A nanobody against a putative pterin-4-alpha-carbinolamine dehydratase

A glutamate on the target's C-terminal helix sits amid basic and aromatic side chains of the starting nanobody. The target is a putative bacterial pterin-4-alpha-carbinolamine dehydratase. Nothing here was tested at the bench: structures and effects on binding are all model predictions.

Target sequence: MQLTEEQINELLRGHPDWARNGDGIERTFEFGSFVAAFGFMSSVALISENLFHHPEWRNVYGTVQIRITDHDAGGISTNDLAWIERVDALL

Starting nanobody: QVQLVESGGGLVRTGGSLRLSCAASGSTADIRRMKWYRQAPGLQREWIATIYLSGRTKYASSVEGRFTGSRENEETVYLYLNNLEPEDTAVYYCEVFDFRTEEYYWGQGTQVTVSS

Computed backbone of the complex, before any changes:
């Protein structure tokens, strides 16, 4: 469930827009308008609720900053990987 | 579940070009992006490209500008390898994530060899 350091490194190599920060993985998204940013966030919310796996995030206008981690696993896990795959597919 | 078949590898000279293809099949698979990786002997597997269902593509810096990914349909993608160098010699793999089962699948790989 929790990923090993090697698995995390391989994950990051395959998802170059995401970066590790401590026990979580982060990405910043830039949109041309608030409406585009909010629409994206709404889609992420639906994904998160469907997986019951929710991010920490911040939105200012067209910028959305996201951090994901698996608190139950104590770090980065296969749940984060599934979540990232679904979020990246929105774009 | 999901079967992936890569093809198009071969032997080419430095500066040459190849087109790789990856075809996915599976009765209930939900595939929304396909990735290309490569692995040279003795090295770690390296991500090189992602092709999304939307047609959007992303590339590793090592290949950007030389390699181009495209999608023919939901189940088939291409990777155009241009201006090849000996350092591009590797087995090239495609990989998918089945959004229905949340499982990863890999192809068997196709060998690309670039001679000086």

Numbering runs sequentially along each chain, without an antibody scheme. The glutamate is target E85. All substitutions are in the nanobody, and each mutant is built on and compared with the best design so far, called the reference.

What happens with R33Y and F97L, when R33 in CDR1 forms a salt bridge with target E85 and F97 in CDR3 rests against target A82 and E85? Predicted affinity falls sharply. No reliable complex emerges, and the blame cannot be assigned to either substitution.

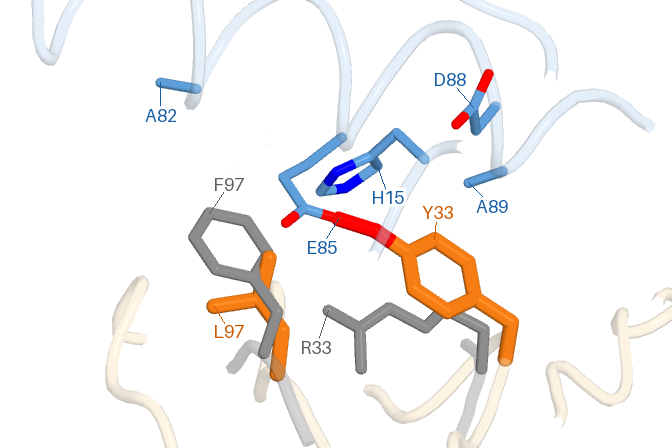
R33Y and F97L near target A82, E85 and A89, with old side chains gray, new ones orange and target residues blue. Dashes in these pictures mark polar contacts in a single prediction; the text follows the consensus of the predictions, so the two can differ.

How does F97Y fare, adding a hydroxyl to the ring that meets target A82 and E85? It is computed to be favorable and joins the reference. Y97 keeps the E85 contact but not A82, and framework R45 loses its salt bridge to target E10. These contacts do not explain the gain, though a more polar ring may suit the charged surroundings.

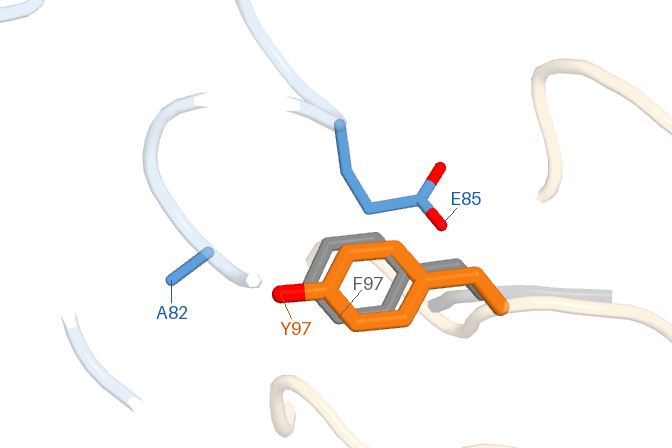
F97Y beside target A82 and E85.

Y97 lies against target E85, while F99 in CDR3 covers target E85, R86 and A89 and hydrogen-bonds to R86 through its backbone. What do Y97F and F99L do? The pair is computed to be strongly unfavorable, leaving the binding mode uncertain. Since Y97F restores the original residue, this mutant is the starting nanobody with F99L alone, and leucine appears unsuited to that background.

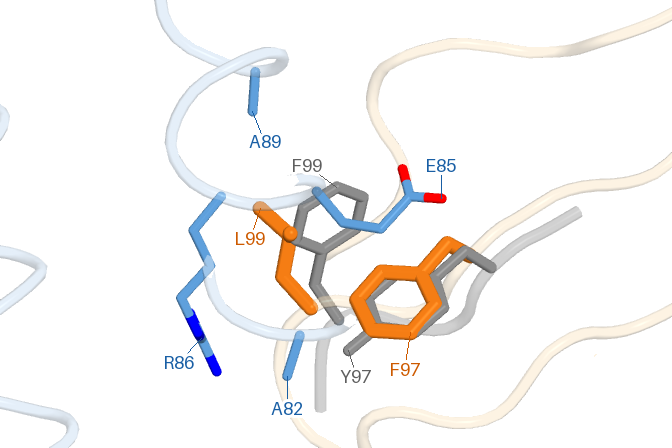
Y97F and F99L near target A82, E85, R86 and A89.

R56 in CDR2 touches target L91 and hydrogen-bonds to the backbone of target D88, and F99 spans target E85, R86 and A89. What follows from R56K with F99I? Predicted affinity falls steeply, with no convincing placement. Lysine's shorter reach or isoleucine's branching near the backbone could be responsible.

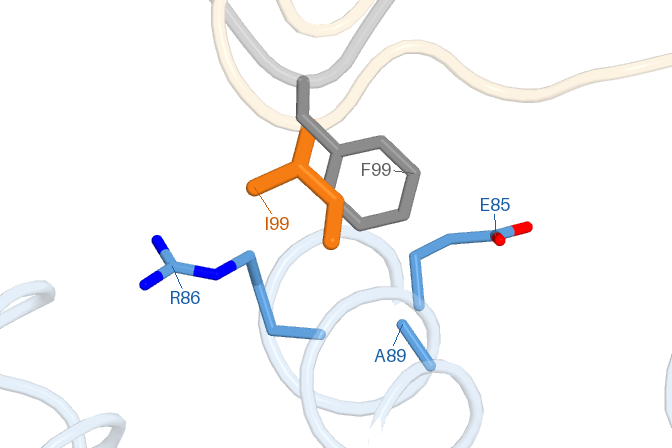
F99I near target E85, R86 and A89.

What does R33V do, replacing the arginine paired with target E85 by a small nonpolar residue? Predicted affinity is about unchanged, and the reference stays. V33 meets target A89, R45 regains target E10, and nanobody R32 no longer sits near the like charge of target R86. These shifts may offset the lost salt bridge.

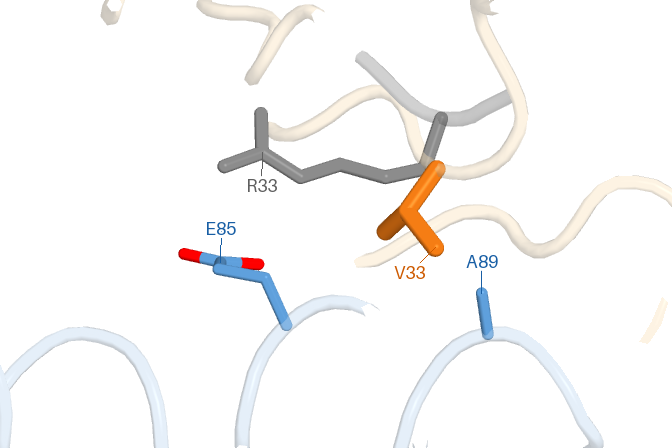
R33V near target E85 and A89.

L53 in CDR2 has no lasting target contact, while F99 lies across target E85, R86 and A89. How do L53W and F99L fare together? Predicted affinity rises, and both are carried forward. W53 only grazes target A89 and L91, and L99 retains R86 and A89. Nanobody S54 gains a backbone-to-backbone hydrogen bond with L91, the target's terminal residue, and like-charge encounters between nanobody R32 and target R86 and between nanobody K58 and target R27 disappear. A subtly reseated interface may explain the gain, but neither substitution can take sole credit.

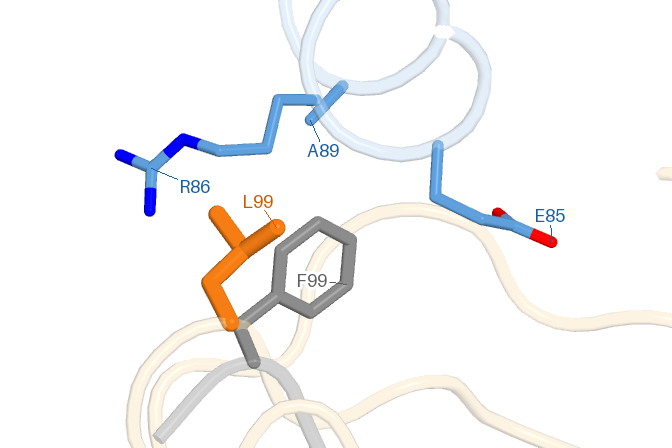
F99L against target E85, R86 and A89.

In CDR1, R32 now rests on target A89, and S54 bonds to the backbone of target L91. What is the effect of R32N with S54G? It is computed to be highly unfavorable, and no dependable arrangement is found. Asparagine may be too short to reach A89, or glycine may loosen CDR2.

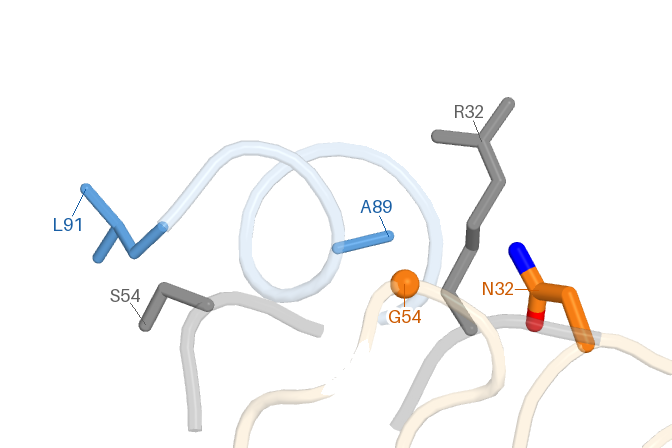
R32N and S54G near target A89 and L91.

What about S54I alone, given that the serine bonds to target L91 through its backbone? Predicted affinity drops a long way. The complex is too uncertain to show new contacts, but a bulky side chain may keep the two backbones apart.

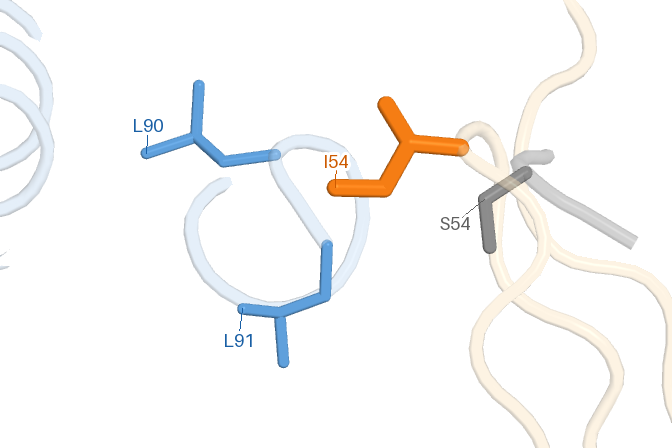
S54I near target L90 and L91.

How does Y97Q perform, putting a flexible amide where a ring lies on target E85? The substitution is computed to be very unfavorable. No trustworthy structure results, suggesting that polarity cannot stand in for tyrosine's broad, flat face.

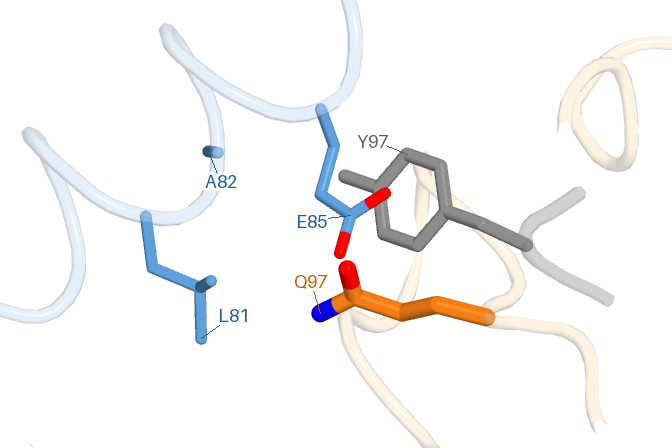
Y97Q near target L81, A82 and E85.

S54T keeps the hydroxyl and adds a methyl at the residue bonded to target L91. What is the result? Predicted affinity falls heavily, without a well-defined complex. A hydroxyl alone seems insufficient, and even one extra methyl may crowd this spot.

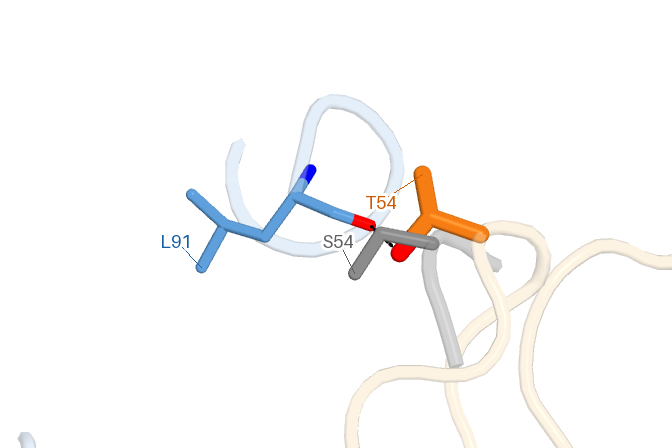
S54T beside target L91.

And S54V, which places a nonpolar side chain of threonine's shape at that same link to target L91? It is computed to be severely unfavorable, with no settled fit. Isoleucine, threonine and valine all branch next to the backbone, which may obstruct the approach or distort the loop.

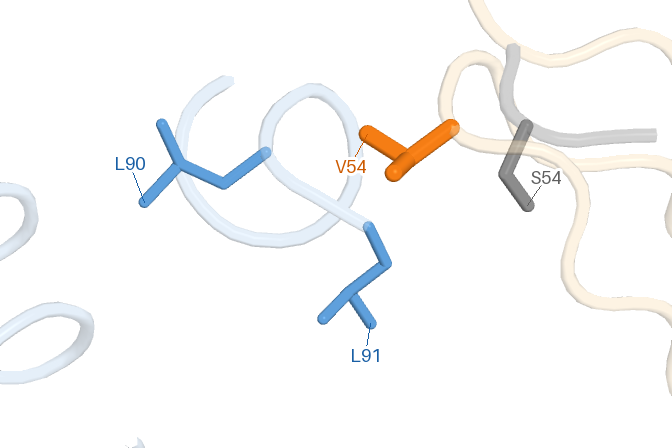
S54V near target L90 and L91.

Y104 in CDR3 lies against target L81 and E85 and hydrogen-bonds to E85. What does Y104W bring? Predicted affinity plunges, and the nanobody has no clear position on the target. The larger indole probably cannot reproduce tyrosine's fit and hydrogen-bond geometry.

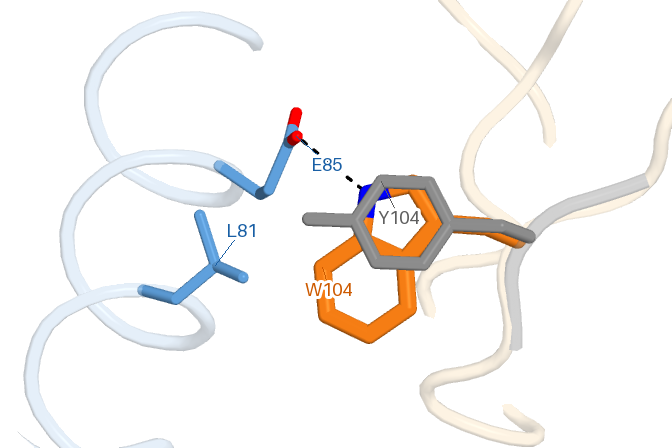
Y104W near target L81 and E85.

What comes of R32G, which removes the side chain resting on target A89? The computed effect is strongly unfavorable. G32 makes no persistent target contact, so lost packing, a floppier CDR1 or both are plausible causes.

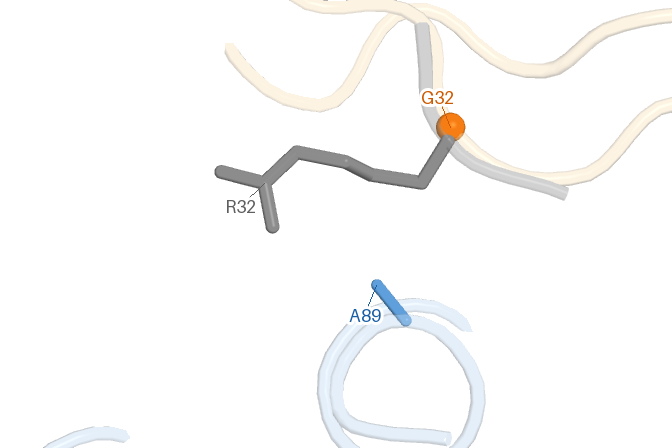
R32G near target A89.

K58 in CDR2 touches target D17 and forms a salt bridge with it, while Y97 covers target E85. How do K58H and Y97H fare? Predicted affinity falls far, and no credible complex forms. Histidine is mostly neutral and has a small ring, so it may serve poorly at either position.

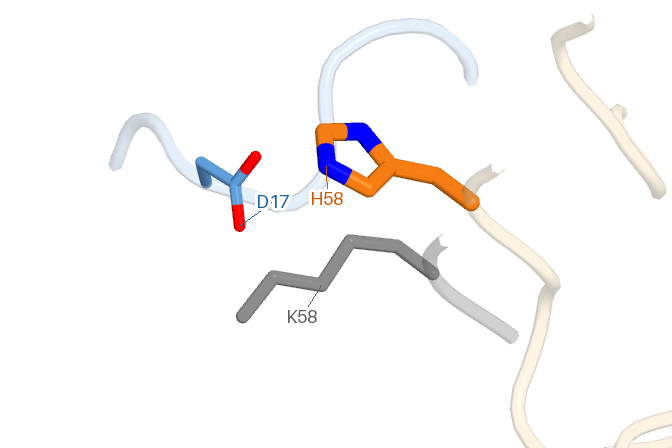
K58H near target D17.

R33 still pairs with target E85. What does R33V do in the reference that now carries W53 and L99? Predicted affinity rises greatly, and V33 is kept. It settles against target D88, as does nanobody Y52, and R45 recovers its salt bridge with target E10. The smaller residue may let the reshaped interface seat more closely. The same substitution was neutral earlier, so its value depends on its neighbors.

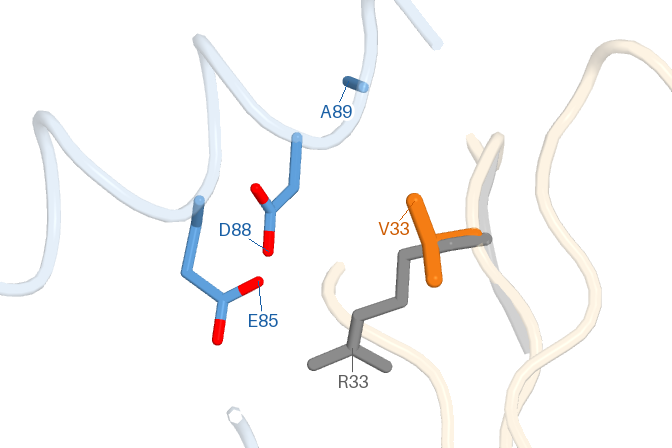
R33V near target E85, D88 and A89.

R56 now just brushes target L91, and Y104 contacts target L81 and E85 while hydrogen-bonding to E85. What do R56W and Y104H produce? The pair is computed to be unfavorable. W56 only skims target D17, R27 and L91, and H104 keeps the hydrogen bond but loses the packing. R45 also loses target E10, and K58 no longer packs against target D17. Reduced coverage by the smaller ring may contribute, though the substitutions are not separated.

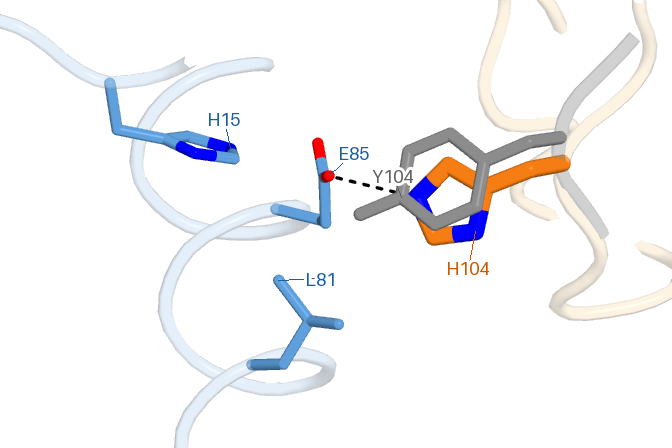
Y104H near target H15, L81 and E85.

The best design overall carries R33V, L53W, F97Y and F99L, with a confidently modelled interface and predicted affinity far above the start.

Final nanobody: QVQLVESGGGLVRTGGSLRLSCAASGSTADIRVMKWYRQAPGLQREWIATIYWSGRTKYASSVEGRFTGSRENEETVYLYLNNLEPEDTAVYYCEVYDLRTEEYYWGQGTQVTVSS

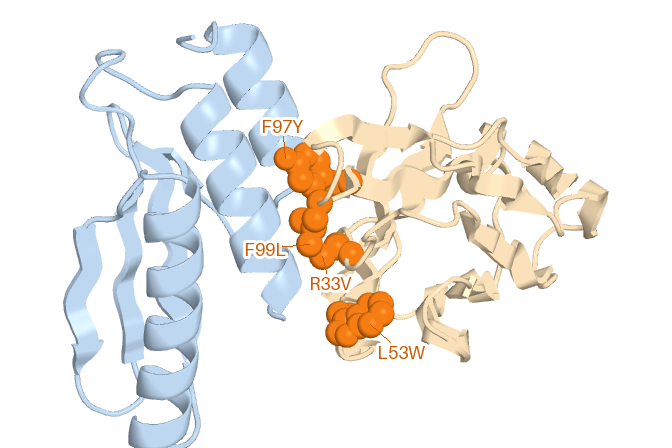
The whole final complex, with the target pale blue, the nanobody pale orange and side chains that differ from the start as orange spheres.

The predictions favor a binder that covers the target's C-terminal helix, with tyrosines at nanobody positions 97 and 104 against target E85, the latter also hydrogen-bonding to it. Target R86, D88 and A89 are met by nanobody L99, V33, Y52 and the long side chain of R32. The benefit of L99 is seen only together with W53 and Y97, and that of V33 only once all three are present. Serine at 54 suits the backbone link to target L91.

Along the rest of the site, the favored design keeps the positive charges of R45 and K58 opposite target E10 and D17, K35 hydrogen-bonded to target G14 and H15, and W47 over target R13, G14 and P16, though none was varied alone. The predictions argue against branched residues at 54, glycine at 32, glutamine at 97 and tryptophan at 104.